# Minibinder replacements against a bacterial HTH marR-type domain-containing protein

Target sequence: MTKAFHSQYADNHQESTGLLFARVYNAWHDRVKKALQDVDLTHPQFIILTSLGALEEKQDWITQVTLAAFSDMDVMTVSQVLKLLLKKGLVERREHPQDSRAKVVFLTDAGRERMNQALPLVEEIDQDYFGQLDNQLAVFNQLLIKLEERDG

Starting binder: QFNLPEEHYERVVAFAEENGVEGAEEDDIDDIMQKMMTALGVPPEDPDAVLEFKEENPEKAAQIIEAFANQ

Every structure and outcome below was a computed prediction, and none was measured in an assay.

## 1. Positions 31 and 33

With binder aspartate 31 changed to glutamine and methionine 33 to tyrosine, interaction with the target was predicted to be disfavoured, and the starting design remained the reference. In helix 2, Gln31 lost the aspartate's salt bridge to target Lys103. Tyr33 still packed against target Val75 and Met76 and also reached Ser79. Either the missing charge or the bulkier ring could have been responsible.

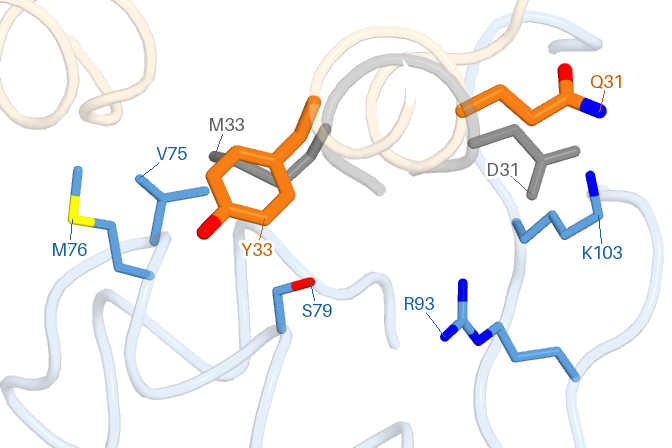
Aspartate 31 to glutamine and methionine 33 to tyrosine, with old side chains gray, new ones orange, and target Val75, Met76, Ser79, Arg93 and Lys103 blue. These views use one predicted model apiece and draw its polar contacts as dashes; the text goes by what most predictions agree on, which may be fewer bonds.

## 2. Position 68

Changing phenylalanine 68 to tryptophan made predicted binding neither tighter nor looser, and the mutant was set aside. In helix 4, phenylalanine had only grazed target Val65 and Val75. The larger ring packed against Val75, while binder Leu4 lost its backbone hydrogen bond to target Asp99.

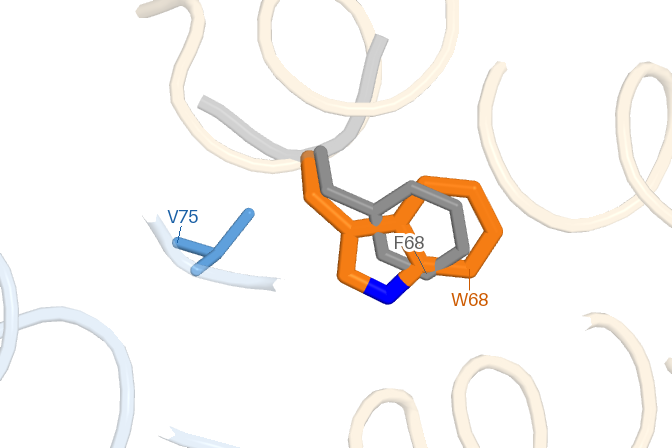
Phenylalanine 68 to tryptophan, with target Val75.

## 3. Position 9

After changing tyrosine 9 to tryptophan, the modelled interface was plausibly more stable, and this mutant became the reference. Both rings packed against target Arg101 from helix 1. The broader indole may have offered arginine a better stacking surface, outweighing the loss of binder Leu4's backbone hydrogen bond to target Asp99.

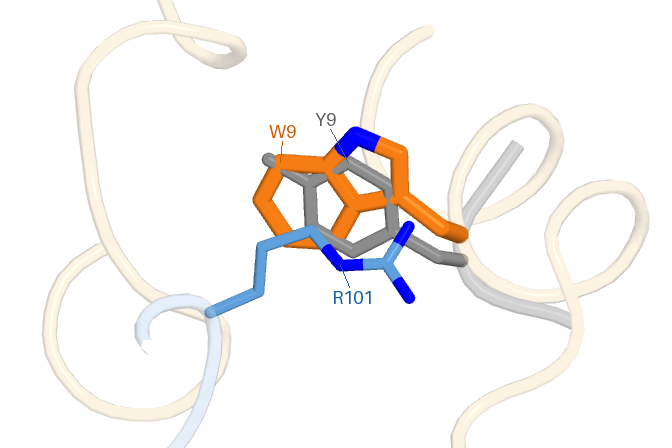
Tyrosine 9 to tryptophan, with target Arg101.

## 4. Position 61

When alanine 61 was changed to isoleucine, predicted contact with the target weakened, so alanine stayed. This helix 4 position went from skimming target Met76 to packing against it. Other contacts formed too, but binder Asp30 and Asp46 lost hydrogen bonds to target Lys103 and Gln80, respectively, suggesting that the added bulk shifted the fit.

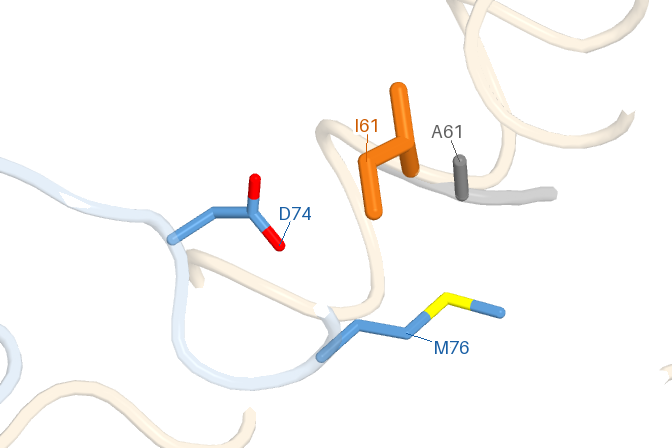
Alanine 61 to isoleucine, with target Asp74 and Met76.

## 5. Position 33

With methionine 33 changed to leucine, predicted interaction was essentially unaffected, and the reference stood. Leucine kept the packing against target Val75 but not Met76, while binder Lys54 gained a hydrogen bond to target Thr77. A shorter hydrophobic side chain apparently sufficed here.

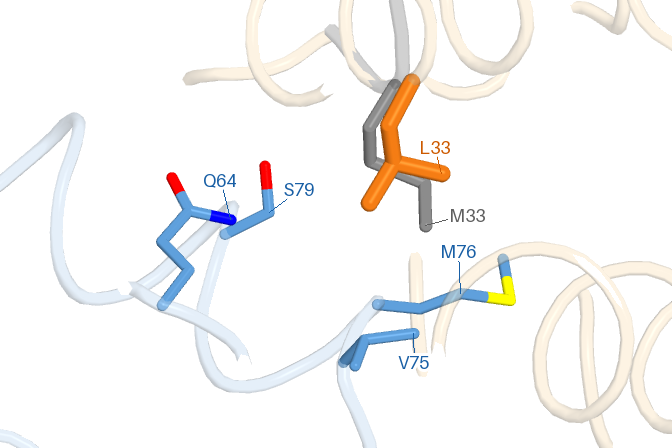
Methionine 33 to leucine, with target Gln64, Val75, Met76 and Ser79.

## 6. Positions 46 and 65

Changing aspartate 46 to alanine and isoleucine 65 to tyrosine was predicted to give a far looser binder, and neither replacement was kept. Loop residue 46 retained its backbone hydrogen bond to target Gln80. In helix 4, Ile65 had rested against target Asp74 and Met76, whereas tyrosine found no lasting contact. That loss seemed the likelier cause, although neither replacement was tried alone.

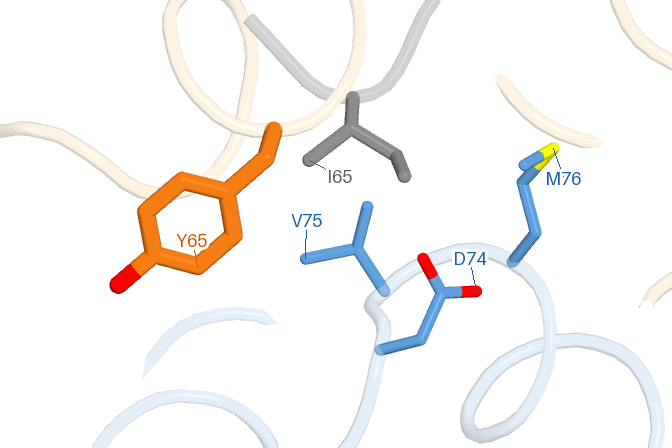
Isoleucine 65 to tyrosine, with target Asp74, Val75 and Met76.

## 7. Positions 30 and 43

After changing aspartate 30 to leucine and proline 43 to isoleucine, the interface was predicted to be far less stable, and the reference stood. The mutant could not be placed reliably on the target. Asp30, in helix 2, had touched target Gln64 and hydrogen-bonded to the Lys103 backbone, a bond leucine's side chain cannot make. Pro43 had only brushed target Gln80 but may have shaped its own loop.

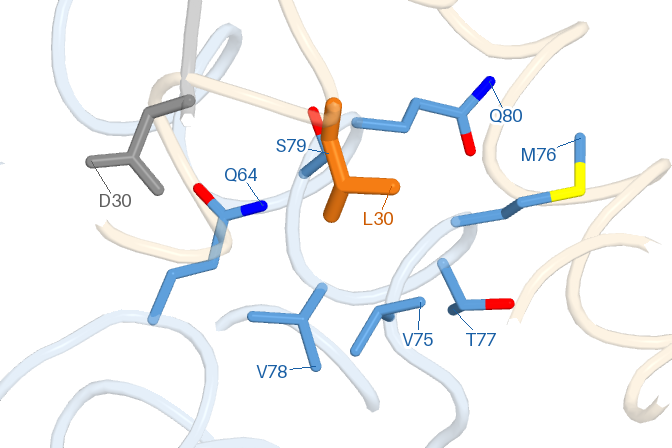
Aspartate 30 to leucine, laid onto the earlier pose, with target Gln64 and Val75 through Gln80.

## 8. Position 4

When leucine 4 was changed to tyrosine, contact with the target was expected to weaken, so leucine stayed. This loop residue gave up its packing and backbone hydrogen bond with target Arg101 and bonded to Asp99 instead. Binder Phe2 also came away from target Thr63 and Ala102, suggesting that the ring displaced the loop.

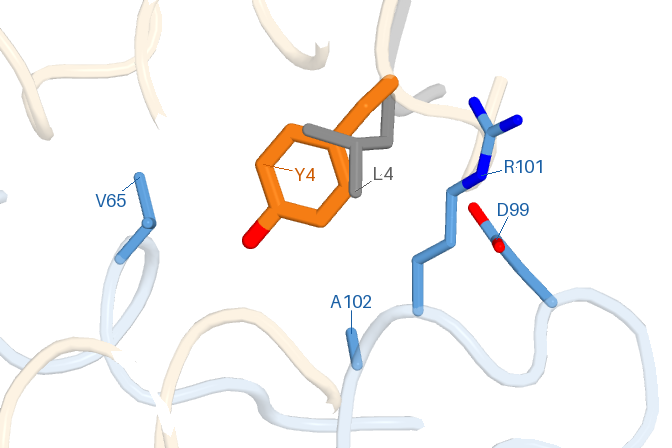
Leucine 4 to tyrosine, with target Val65, Asp99, Arg101 and Ala102.

## 9. Position 61

With alanine 61 changed to aspartate, interaction was predicted to be disfavoured, and the mutant was dropped. The new carboxylate sat near the like charge of target Asp74, and binder Ile65 lost its packing against target Met76. Repulsion may have contributed, though size could also explain why uncharged isoleucine had fared poorly.

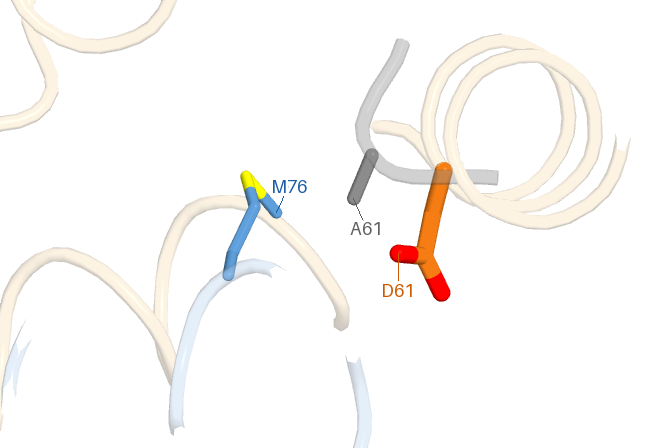
Alanine 61 to aspartate, with target Met76.

## 10. Position 54

Changing lysine 54 to tyrosine made predicted binding far looser than in the reference, which was retained. Lys54, in helix 3, had formed a salt bridge with target Asp74, which a neutral ring cannot reproduce. The mutant's position on the target was too uncertain to assign contacts.

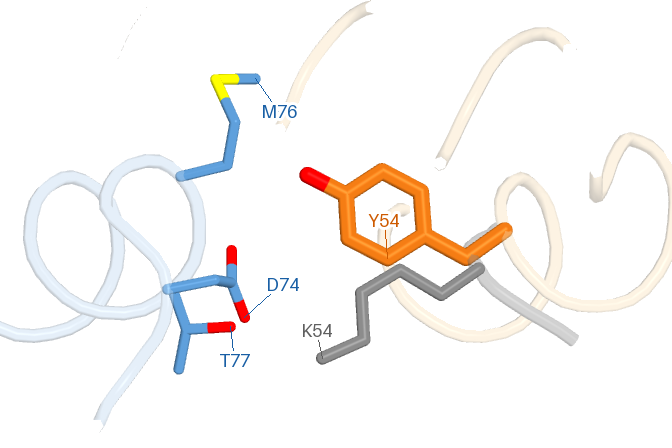
Lysine 54 to tyrosine, with target Asp74, Met76 and Thr77.

## 11. Position 54

After changing lysine 54 to leucine, the modelled interface was far less stable, and lysine stayed. Again no dependable bound arrangement emerged. With aromatic and aliphatic replacements faring alike, the likely cause was the loss of the positive charge facing target Asp74.

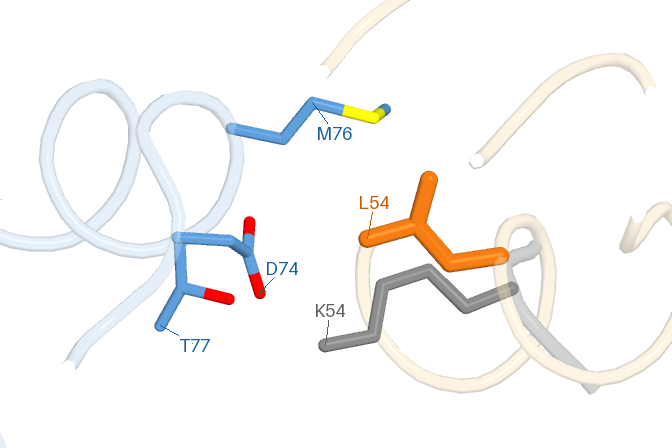
Lysine 54 to leucine, laid onto the earlier pose, with target Asp74, Met76 and Thr77.

## 12. Positions 47 and 53

When proline 47 was changed to alanine and phenylalanine 53 to leucine, predicted contact weakened sharply, and the reference stood. The mutant's placement was unresolved. Phe53, in helix 3, had packed against target Met76, while loop residue Pro47 had scarcely met target Gln80. Reduced cover for Met76, a floppier loop, or both could have been responsible.

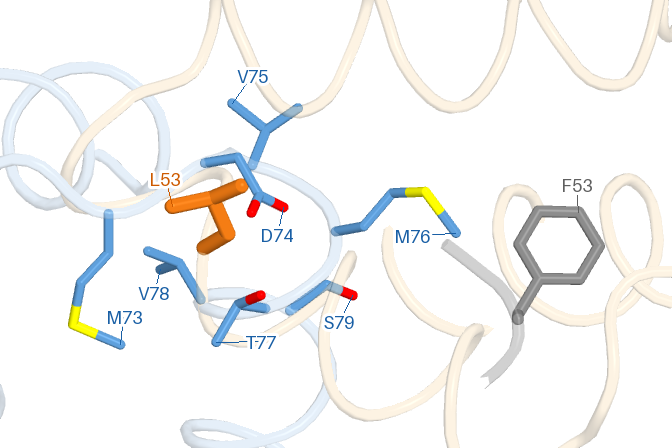
Phenylalanine 53 to leucine, laid onto the earlier pose, with target Met73 through Ser79.

## 13. Position 33

With methionine 33 changed to lysine, interaction was predicted to be strongly disfavoured, so methionine stayed. No trustworthy complex emerged. Methionine had lain against target Val75 and Met76, and since leucine was tolerated, burying a charge on this hydrophobic patch was the probable cost.

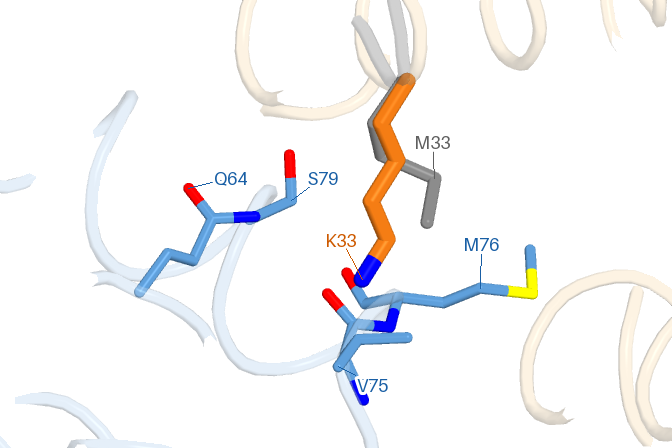
Methionine 33 to lysine, laid onto the earlier pose, with target Gln64, Val75, Met76 and Ser79.

## 14. Position 61

Changing alanine 61 to asparagine was predicted to give a looser binder and was not carried forward. Like alanine, asparagine hardly reached target Met76, but binder Ile65 lost its packing there. Hydrophobic, acidic and neutral polar replacements had all fared worse, suggesting that the position needed to stay small.

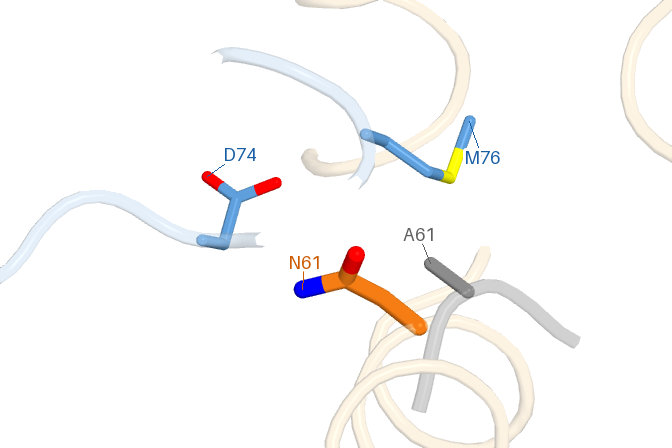
Alanine 61 to asparagine, with target Asp74 and Met76.

## 15. Position 28

After changing aspartate 28 to tyrosine, the modelled interface was plausibly less stable, and the reference stood. This loop residue still packed against target Arg101, Ala102 and Lys103, and now also touched Ser100 and hydrogen-bonded to Glu95. The wider contact apparently did not make up for losing the salt bridge to Lys103.

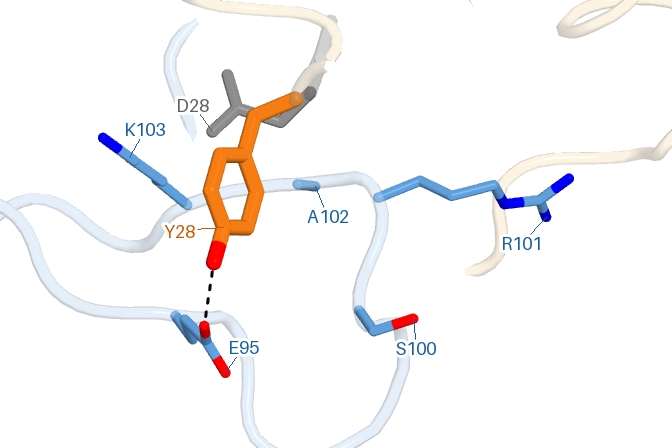
Aspartate 28 to tyrosine, with target Glu95 and Ser100 through Lys103.

## 16. Positions 4 and 6

When leucine 4 was changed to isoleucine and glutamate 6 to aspartate, predicted contact strengthened, and this mutant became the reference. Ile4 kept leucine's contacts with target Arg101 and regained the backbone hydrogen bond to Asp99. In helix 1, Asp6 preserved the salt bridge to Arg101. Binder Phe2 gained packing and a backbone hydrogen bond with target Gln98. The loop may have seated better, though neither replacement could be credited alone.

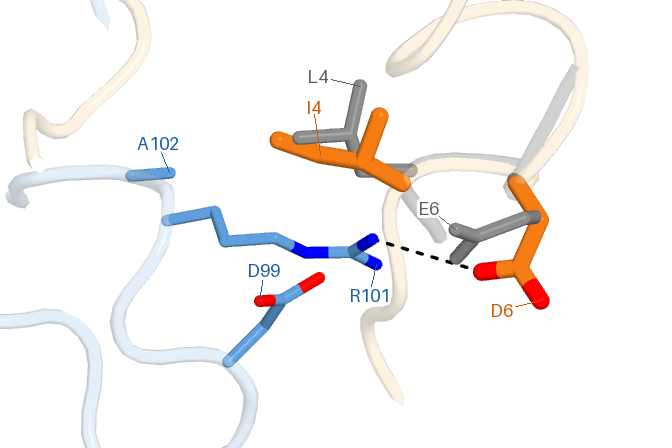
Leucine 4 to isoleucine and glutamate 6 to aspartate, with target Asp99, Arg101 and Ala102.

## 17. Positions 2 and 53

With phenylalanine 2 changed to lysine and phenylalanine 53 to aspartate, interaction was predicted to be heavily disfavoured, and both replacements were dropped. Phe2 had packed against target Thr63, His96, Gln98, Asp99 and Ala102, whereas lysine put a positive charge near Arg101. Asp53 lost the ring's contact with target Met76. Both swapped aromatic packing for charge, and their effects could not be separated.

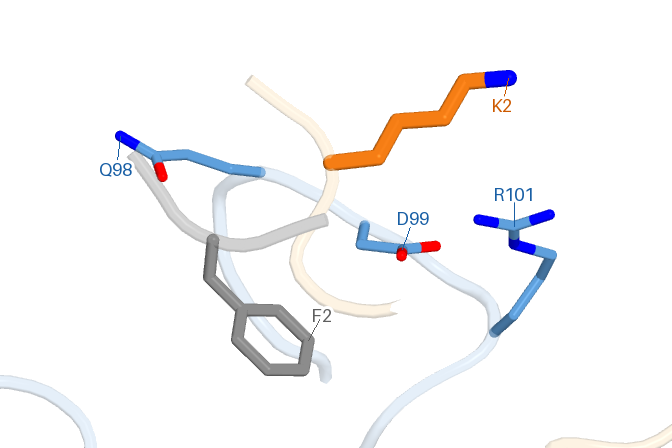
Phenylalanine 2 to lysine, with the old binder laid onto the new pose, alongside target Gln98, Asp99 and Arg101.

## 18. Positions 33 and 34

Changing methionine 33 to leucine and glutamine 34 to serine left predicted binding neither tighter nor looser, so the reference stood. Leu33 packed against target Val75 and Ser79 rather than Val75 and Met76. Its helix 2 neighbour Ser34 exchanged glutamine's hydrogen bonding with target Ser79 for a bond to Lys83, which may have compensated.

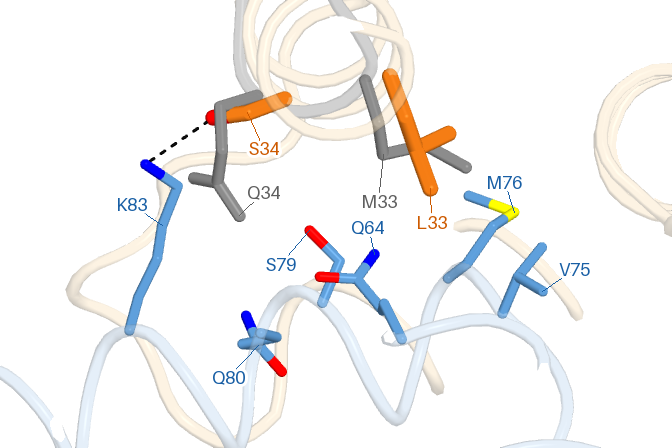
Methionine 33 to leucine and glutamine 34 to serine, with target Val75, Met76, Ser79 and Lys83.

## Final design and target preferences

Mutant 16 was the best design, carrying tyrosine 9 to tryptophan, leucine 4 to isoleucine and glutamate 6 to aspartate. Its interface was modelled with confidence and predicted to be far better than the starting one.

Final binder: QFNIPDEHWERVVAFAEENGVEGAEEDDIDDIMQKMMTALGVPPEDPDAVLEFKEENPEKAAQIIEAFANQ

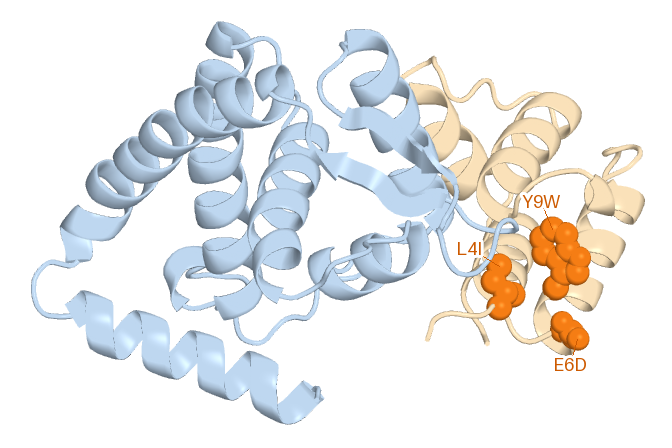
The final complex, with the target pale blue, the binder pale orange and the side chains that differ from the start as orange spheres.

Around the target's Arg101 loop, the predictions favoured a binder with tryptophan at 9 and isoleucine at 4 paired with aspartate at 6, and probably an aromatic ring at 2. Acidic residues at binder positions 28, 30 and 31 appeared to suit the surface around target Lys103, though only 28 was varied alone.

Around target Val75 and Met76, they favoured methionine or leucine at binder position 33, a small alanine at 61, and lysine at 54 to pair with target Asp74. Binder Phe53 and Ile65 also covered Met76 and seemed worth keeping, on the evidence of double mutants.

The predictions argued against removing the salt bridges at binder positions 28 and 54, placing charge against the hydrophobic patch, enlarging residue 61, or putting tyrosine at 4. Extra contact alone was a poor guide: larger side chains at 28, 61 and 68 touched more of the target without improving predicted binding.